Student: The target is a dienelactone hydrolase domain-containing protein from Alphaproteobacteria.

Target sequence: MSEFFEIKSLDDHLFEAYLSQPKGKPKAGLVILQEIFGVNTHIQEITNFFADQGYLAIAPSLFDRSERNVKLGYDEKSIKKGRGLKSLCDKNALKDIEAAISVVCSAGKVGVIGYCWGGSLSWRIACENNKLSAAICYYGGDIPNLKELEPKCNVLTHFGELDQGIPIESVRKFKEARPKVQTYTYPADHGFNCNHRRQYNETSSKVALDRSLRFLEKNLS

Starting minibinder: MASFYRYQDGIRLFVFRVEGKLYIFITNPKNEEEAEEYEEEARRFFLYLVRRYRRRRRRRRRRR

Predicted structure:
Amino acid sequence: MSEFFEIKSLDDHLFEAYLSQPKGKPKAGLVILQEIFGVNTHIQEITNFFADQGYLAIAPSLFDRSERNVKLGYDEKSIKKGRGLKSLCDKNALKDIEAAISVVCSAGKVGVIGYCWGGSLSWRIACENNKLSAAICYYGGDIPNLKELEPKCNVLTHFGELDQGIPIESVRKFKEARPKVQTYTYPADHGFNCNHRRQYNETSSKVALDRSLRFLEKNLS
Amino acid sequence: MASFYRYQDGIRLFVFRVEGKLYIFITNPKNEEEAEEYEEEARRFFLYLVRRYRRRRRRRRRRR
Repeated sequence: MSEFFEIKSLDDHLFEAYLSQPKGKPKAGLVILQEIFGVNTHIQEITNFFADQGYLAIAPSLFDRSERNVKLGYDEKSIKKGRGLKSLCDKNALKDIEAAISVVCSAGKVGVIGYCWGGSLSWRIACENNKLSAAICYYGGDIPNLKELEPKCNVLTHFGELDQGIPIESVRKFKEARPKVQTYTYPADHGFNCNHRRQYNETSSKVALDRSLRFLEKNLS
Repeated sequence: MASFYRYQDGIRLFVFRVEGKLYIFITNPKNEEEAEEYEEEARRFFLYLVRRYRRRRRRRRRRR
């Protein structure tokens, strides 16, 4: 069963989240963090996928502090709008993620997985919040510049070697600074996991997903 | 129509539905007095939503 619902967080912000429930008893809770396009079709599909894997999965609508019901595609106008909304909402995004964690922690341990901006947010929340047991970061552009932050749980990162916004040398320096973080690179571009985009790389996406599923099973059991 | 869950870290959730829409309010009361204040606030908001939906239905409803 999946639905959008309303959360009122500790700072009185009322926002939407997409909830997808597994059949039977959940293995754990999992927070899914959007790119710069809102909780659109792709993010809902990811959330449903992890529910099918047995997780109580939630995707908070991180743009609601600025504009409600944002669900963008991937054309140039959508990218420009999404970057603007990210800029306005980035400061308070961790509060919305905290609220999402509170909703799913009844299912057991809680992990977070995020993509693009959500990948960077996954790193940030893993370093700030002590209630997470796993964090997974896909092509988070801010991560190399935040290598000084210390994670409070095990972290898995995935980067594209062809990603012009994340130089491979910066990823190498991140690995040196954080040797306990599992970091993988792929012969793929930014957004390689999104099967709605031309950057989609099926082989890299499948390898990263297999690694992500094994990581979640190990750290959320 | 409303339920709540209490976590060991002091977080409390108020869970309710109005016209099929799910709402979850997250609170972190420091004592029972503050917890009671949050419960009353949640109850007032629930009534506000009920009244708001009644007004929407009256505006949409055609009467003979």

Tutor: All structures and effects here come from a structural model, so they are plausible predictions that no measurement has verified.

Student: What does changing the binder's Asp9 to Glu and Arg17 to His do to binding?

Tutor: It greatly weakens predicted binding. Asp9, in a loop, forms a salt bridge with target Lys131, and Arg17, on strand 2, forms one with target Glu3. The new design has no reliable docked structure. Glutamate keeps its charge, whereas histidine is shorter than arginine and mostly neutral, but either change could be responsible.

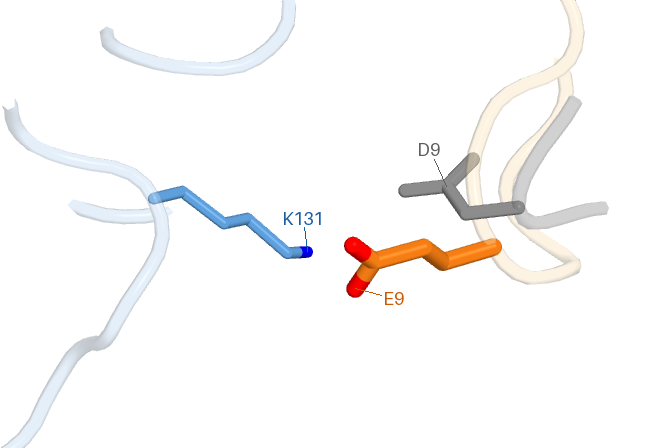
Asp9 to Glu near target Lys131, with the old side chain gray, the new one orange and the target's residue blue. These views use one predicted model apiece and draw its polar contacts as dashes; a bond that most other predictions lack is treated as absent in the text.

Student: What are Tyr7 to Asn and Asn28 to Lys in the binder likely to do?

Tutor: They are predicted to enhance binding, so both enter the parent sequence, the best design so far. On strand 1, Tyr7 hydrogen-bonds to the backbone of target Ser102 and rests against target Cys105, while the smaller Asn only grazes them. Loop position 28 brushes target Leu10 either way. These contacts don't explain the gain.

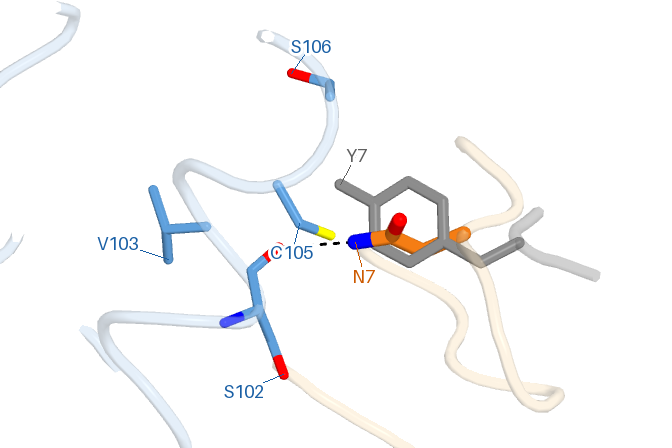
Tyr7 to Asn beside target Ser102 and Cys105.

Student: I only have budget for better binders. Does Leu13 to Tyr with Ile26 to Val and Thr27 to Trp qualify?

Tutor: It doesn't; predicted binding drops sharply. On binder strand 3, Ile26 nestles among target Ile7, Leu10, Ala99 and Ser102. Binder Leu13 and Thr27 only skim target Ser102 and Leu10, respectively. Trimming a well-packed side chain while adding large rings nearby may spoil the fit, though the new contacts are too uncertain to read.

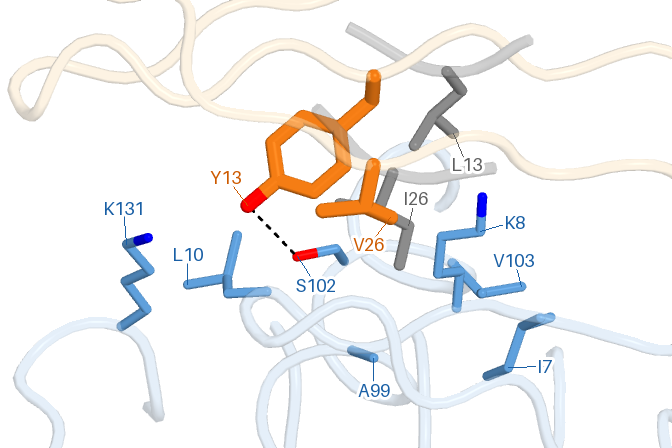
Ile26 to Val and Leu13 to Tyr among target Ile7, Leu10, Ala99 and Ser102.

Student: With Asp9 to Ala, Ile11 to Val and Ile26 to Leu, does the binder become less sticky?

Tutor: No, it is predicted to be about equally sticky, and the parent sequence stays. Leu26 keeps isoleucine's packing partners and its backbone hydrogen bond to target Lys8. Val11, like Ile11, lightly touches target Leu10 and Ser102. Ala9 gives up the salt bridge to target Lys131, which suggests that this pairing is dispensable.

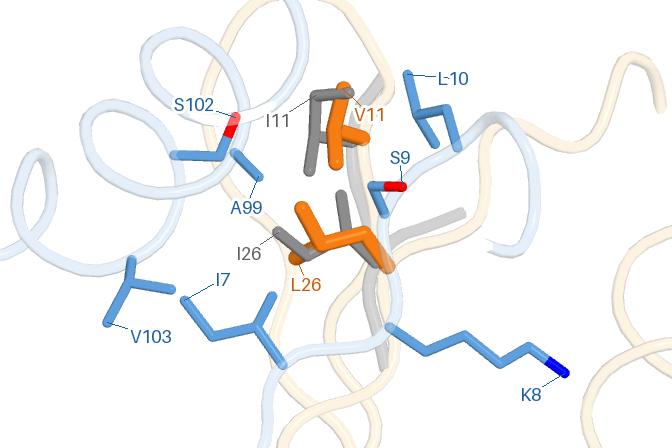
Ile26 to Leu and Ile11 to Val near target Ile7, Leu10, Ala99 and Ser102.

Student: What do Gln8 to Glu, Lys21 to Tyr and Phe25 to Met in the binder do?

Tutor: They weaken modelled binding severely, leaving no dependable complex. In the parent sequence, Lys21 on strand 3 lies against target Phe5 and pairs with target Glu6 and Glu16. Binder Phe25 leans on target Lys8, and binder Gln8 just reaches target Lys131. Tyrosine cannot balance two acidic side chains, which is one plausible cause.

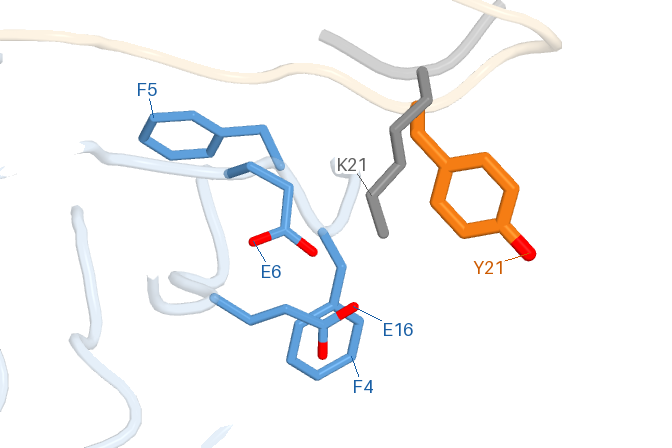
Lys21 to Tyr, laid onto the parent's pose, near target Phe5, Glu6 and Glu16.

Student: What are the binder changes Gln8 to Tyr and Arg17 to Ser likely to do?

Tutor: They are expected to diminish binding a great deal. The binder can no longer be placed with confidence. Gln8 has little contact with target Lys131 to lose, but a short, neutral serine cannot replace Arg17's salt bridge to target Glu3, so that loss may matter more.

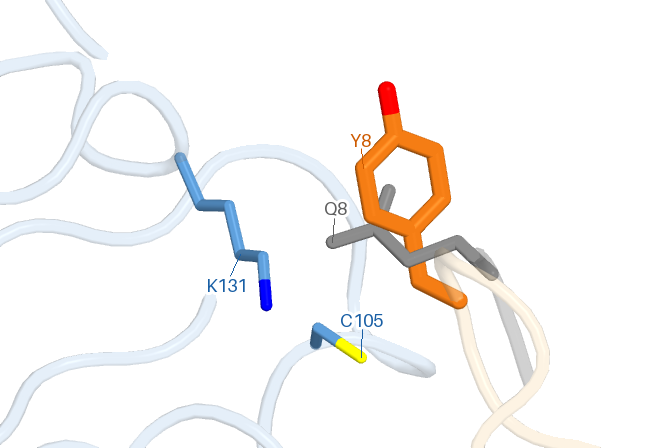
Gln8 to Tyr, overlaid on the parent's pose, beside target Cys105 and Lys131.

Student: Does a binder with Phe14 to His, Tyr38 to Lys and Arg56 to Glu earn a place in my budget?

Tutor: It does; predicted binding goes up, and all three join the parent sequence. Position 14 is on strand 2 and the others are on the helix, none in steady contact with the target before or after. Binder Lys21 and Ile26 even lose their packing against target Phe5 and Ser102, respectively. The contacts offer no explanation, though an effect on the binder's own fold is possible.

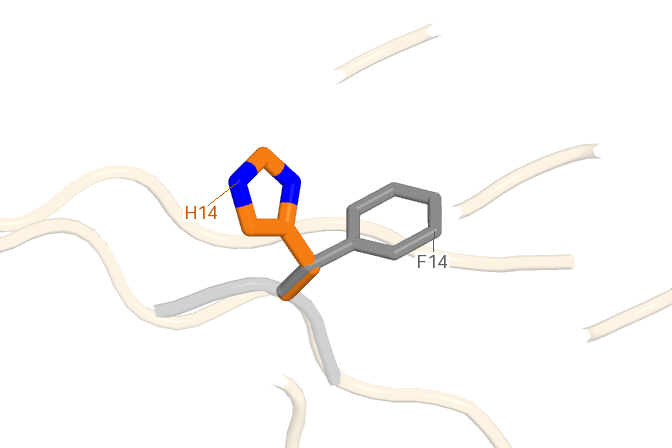
Phe14 to His, with no target residue near enough to draw.

Student: Does the binder become less sticky with Asp9 to Tyr, Arg17 to Tyr and Lys28 to Arg?

Tutor: Yes, far less sticky in the prediction, with no trustworthy docking. Position 28 stays positive and has only a glancing contact with target Leu10 to begin with. The tyrosines, however, remove the charges that pair with target Lys131 and Glu3. Since an earlier design tolerates alanine at binder position 9, I suspect the loss of Arg17 or the added bulk.

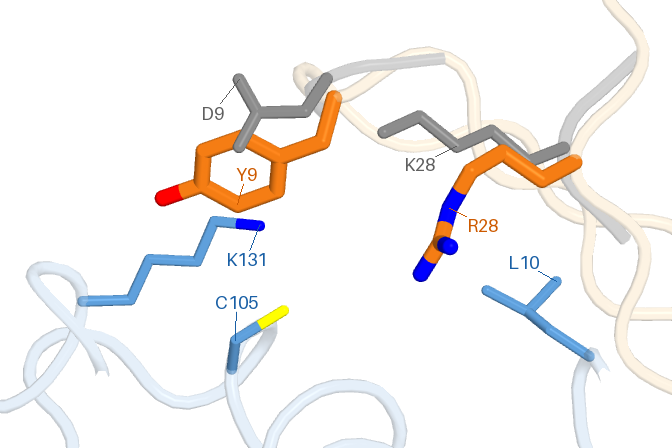
Asp9 to Tyr and Lys28 to Arg, placed on the parent's pose, with target Leu10, Cys105 and Lys131.

Student: What happens to binding when the binder takes Leu22 to Tyr and Ile24 to Arg?

Tutor: It is predicted to weaken greatly. Both original residues sit on strand 3, whose backbone hydrogen-bonds to target Glu6 and Lys8. Leu22 covers target Glu3 and Phe5, and Ile24 covers target Phe5 and Val103. No clear binding arrangement emerges, perhaps because arginine brings a charge into this nonpolar patch, where shedding water is costly.

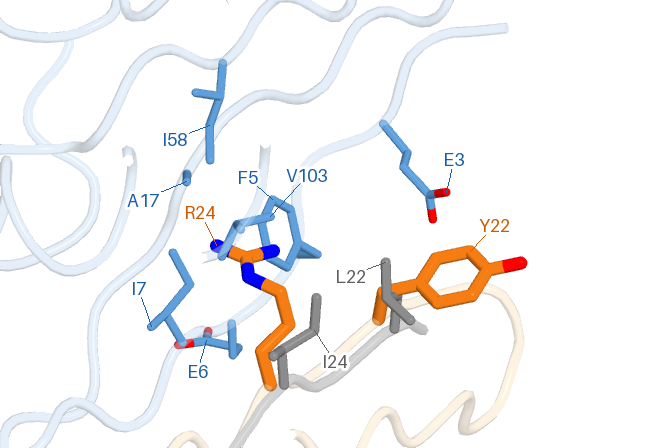
Ile24 to Arg and Leu22 to Tyr, laid onto the parent's pose, against target Glu3, Phe5 and Val103.

Student: What is the likely effect of Tyr23 to Lys and Thr27 to Trp in the binder?

Tutor: Predicted binding is much weaker. On strand 3, Lys23 replaces tyrosine's packing against target Glu6 with a salt bridge, but binder Lys21 loses its own bridge to that glutamate. Trp27, like threonine, hardly meets target Leu10. Binder Glu41 also stops sitting close to the like-charged target Asp12. The new bridge may merely displace an existing one, though the tryptophan could also be at fault.

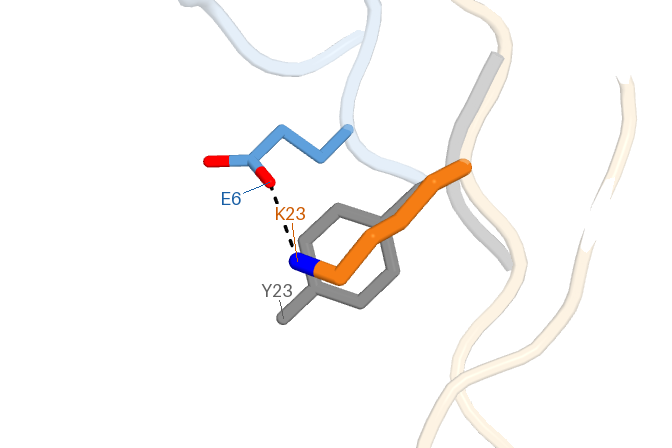
Tyr23 to Lys beside target Glu6.

Student: Is a binder with Ile24 to Phe, Ile26 to Glu and Phe45 to Ile worth my budget?

Tutor: It isn't; computed binding falls steeply, and the docking becomes uncertain. Glu26 would put an acid where isoleucine meets the nonpolar target residues Ile7, Leu10 and Ala99, probably a poor match. The design also enlarges the side chain facing target Phe5 and Val103 and removes a helix ring that grazes target Leu14, so the blame may be shared.

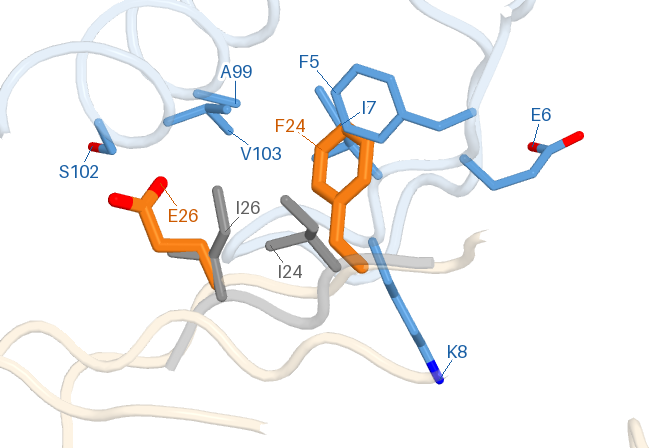
Ile24 to Phe and Ile26 to Glu, overlaid on the parent's pose, with target Phe5, Ile7, Ala99 and Val103.

Student: With Phe25 to Tyr and Phe45 to Ile, is the binder less sticky?

Tutor: Yes, it is expected to be much less sticky. Phe25 lies against target Lys8, while Phe45 only brushes target Leu14. An added hydroxyl and a lost ring might disturb how the binder's strand and helix sit together, but without a reliable complex the contacts cannot account for so large a drop.

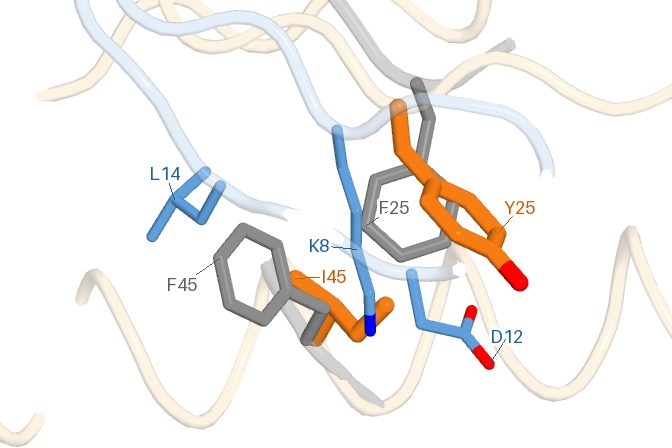
Phe25 to Tyr and Phe45 to Ile, placed on the parent's pose, near target Lys8, Asp12 and Leu14.

Student: What do Leu22 to Arg, Tyr23 to Glu and Lys28 to Met in the binder do to binding?

Tutor: They weaken it sharply in the model, which finds no convincing placement. Arg22 would bring a charge to leucine's spot on target Phe5, despite having target Glu3 nearby. Glu23 would replace a ring resting on target Glu6 with a like charge. Either seems a likelier cause than Met28, since Lys28 scarcely contacts target Leu10.

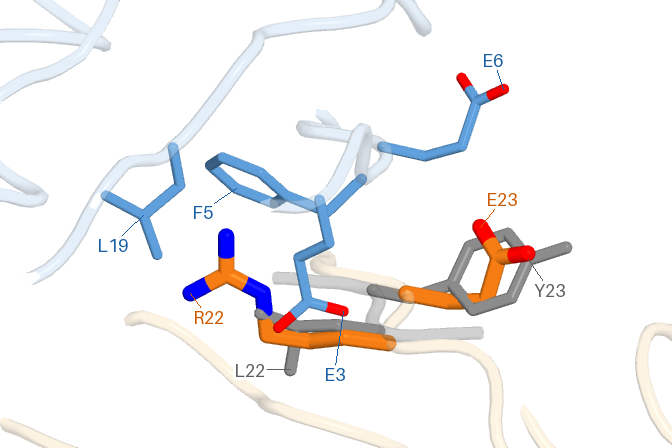
Leu22 to Arg and Tyr23 to Glu, laid onto the parent's pose, facing target Glu3, Phe5 and Glu6.

Student: What are Ile24 to Phe and Phe25 to Trp in the binder likely to do?

Tutor: They are predicted to diminish binding greatly. Both larger residues keep the old contacts, and Phe24 adds target Ile7. Binder Leu13, Ile26 and Arg52 also gain contacts with target Val103, Ser9 and Glu6, respectively. Yet binder Arg17 loses its salt bridge to target Glu3, and binder Lys21 loses those to target Glu6 and Glu16. The bulk may shift the binder enough to break pairings worth more than the new contacts.

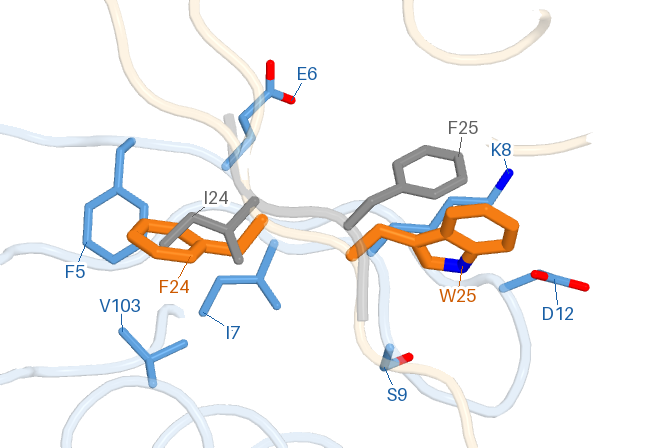
Ile24 to Phe and Phe25 to Trp against target Phe5, Ile7, Lys8 and Val103.

Student: Does a binder with Gln8 to Tyr, Arg17 to His and Leu22 to Tyr qualify for my budget?

Tutor: It doesn't; predicted binding goes down. Gln8 rests on target Cys105 in the current parent sequence, and Tyr8 extends that contact to target Ser102. However, His17 loses the bridge to target Glu3, and Tyr22 comes off target Phe5 while keeping its other contacts. Those losses appear to outweigh the gain.

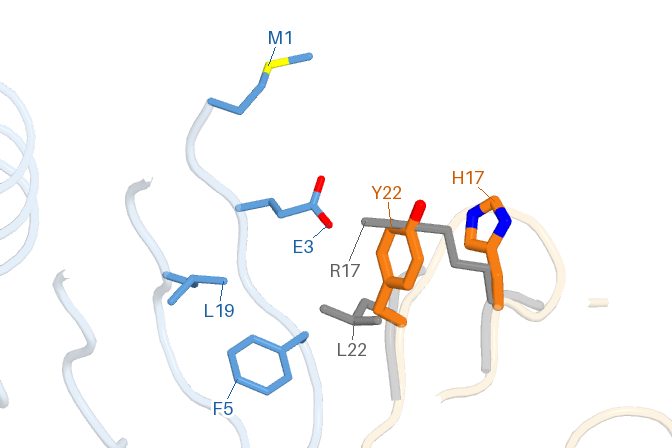
Leu22 to Tyr and Arg17 to His near target Glu3 and Phe5.

Student: Do Arg12 to Tyr, Phe25 to Met and Tyr48 to Trp make the binder less sticky?

Tutor: No, it is predicted to become stickier, and all three enter the parent sequence. Flexible Met25 keeps the contact with target Lys8, while positions 12 on strand 2 and 48 on the helix have no lasting target contact before or after. Elsewhere, binder Leu13 now settles against target Ser102 and Val103, binder Leu49 meets target Leu14, and binder Glu41 is no longer close to target Asp12. The binder may seat better overall, though no single change can take the credit.

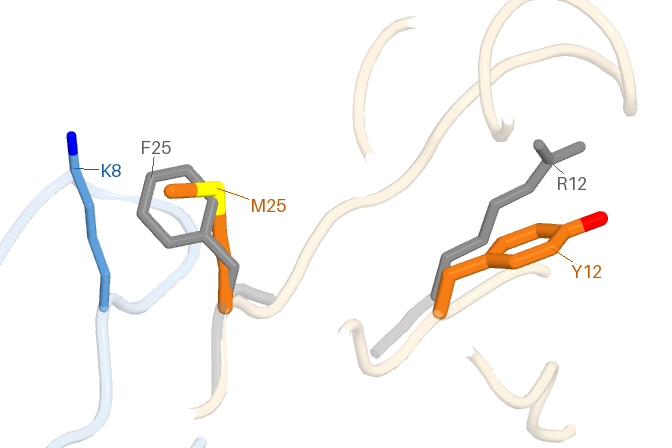
Phe25 to Met and Arg12 to Tyr, shown with target Lys8.

Student: What do the binder changes Gly20 to Arg, Lys21 to Arg and Leu22 to Ala do?

Tutor: They weaken predicted binding. Arg20 loses glycine's faint loop contact with target Glu3, while Arg21 preserves the bridges to target Glu6 and Glu16. Ala22 retains its backbone hydrogen bond but no longer covers target Glu3 and Phe5. The packing by binder Leu13 and Leu49 also disappears, and binder Glu41 again approaches target Asp12. Backbone pairing may need a substantial side chain here to hold the binder in position.

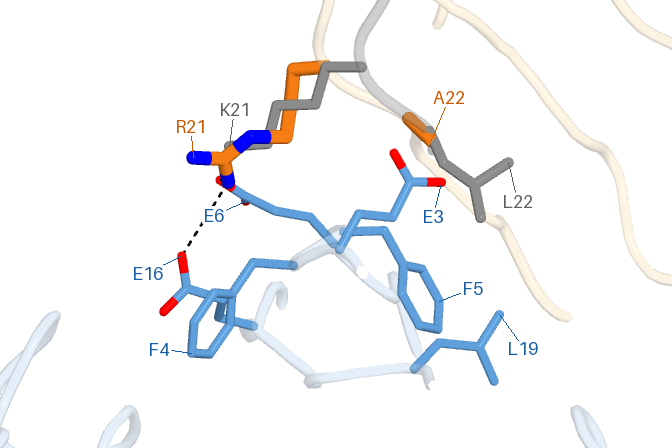
Leu22 to Ala and Lys21 to Arg beside target Glu3, Phe5, Glu6 and Glu16.

Student: How are Leu13 to Tyr and Phe46 to Tyr in the binder likely to affect binding?

Tutor: They are expected to diminish it severely, and no credible complex results. Leu13 now fits against target Ser102 and Val103, where a tyrosine may be too large. Phe46, on the helix, only skims target Lys8 and Leu14. Both designs containing Tyr13 fare badly, although neither isolates it.

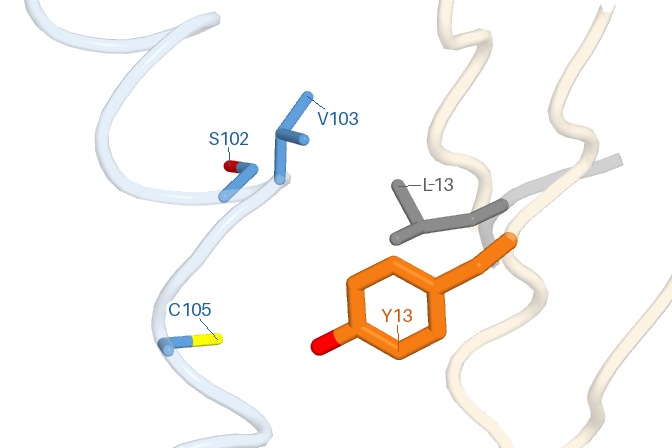
Leu13 to Tyr, overlaid on the parent's pose, near target Ser102, Val103 and Cys105.

Student: Which design is best overall?

Tutor: The one combining Tyr7 to Asn, Arg12 to Tyr, Phe14 to His, Phe25 to Met, Asn28 to Lys, Tyr38 to Lys, Tyr48 to Trp and Arg56 to Glu. It is predicted to bind far better than the starting design, with a confidently modelled interface.

Its sequence is: MASFYRNQDGIYLHVFRVEGKLYIMITKPKNEEEAEEKEEEARRFFLWLVRRYRRERRRRRRRR

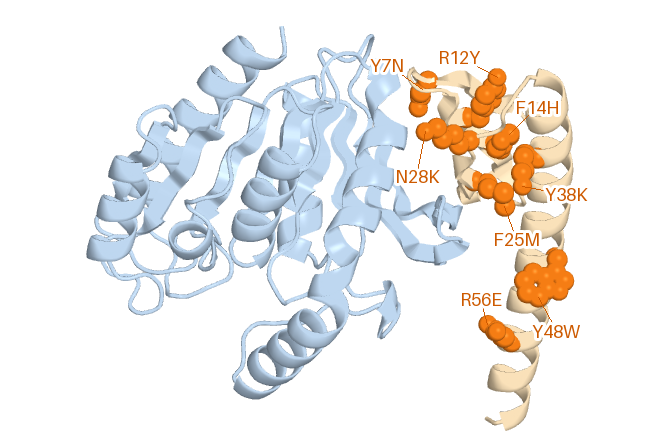
The final complex, with the target pale blue, the binder pale orange and side chains that differ from the start as orange spheres.

Student: What does this target want from a binder?

Tutor: The predictions favor a strand whose positions 22, 24 and 26 pair with the backbone of target Glu6 and Lys8 and carry medium-sized aliphatic side chains. Leu22, Ile24 and either Ile or Leu at 26 cover target Phe5, Ile7, Leu10, Ala99 and Val103, with binder Leu13 alongside.

Around that core, they favor positive charges at binder positions 17 and 21, facing target Glu3, Glu6 and Glu16, while the bridge to target Lys131 seems optional. Binder Tyr23 and Met25 rest on target Glu6 and Lys8, respectively. From the binder's helix, Phe45 and Leu49 cover target Leu14, and Tyr53 hydrogen-bonds to target Glu6.

They disfavor designs with charges at binder positions 22, 24 or 26, aromatic rings at 13, 22, 24 or 27, alanine at 22, or no positive charge at 17 or 21. Because the changes come in groups, each preference is an inference. The designs with better predicted binding all keep these preferred residues and mostly alter positions at the edge of the interface or away from it.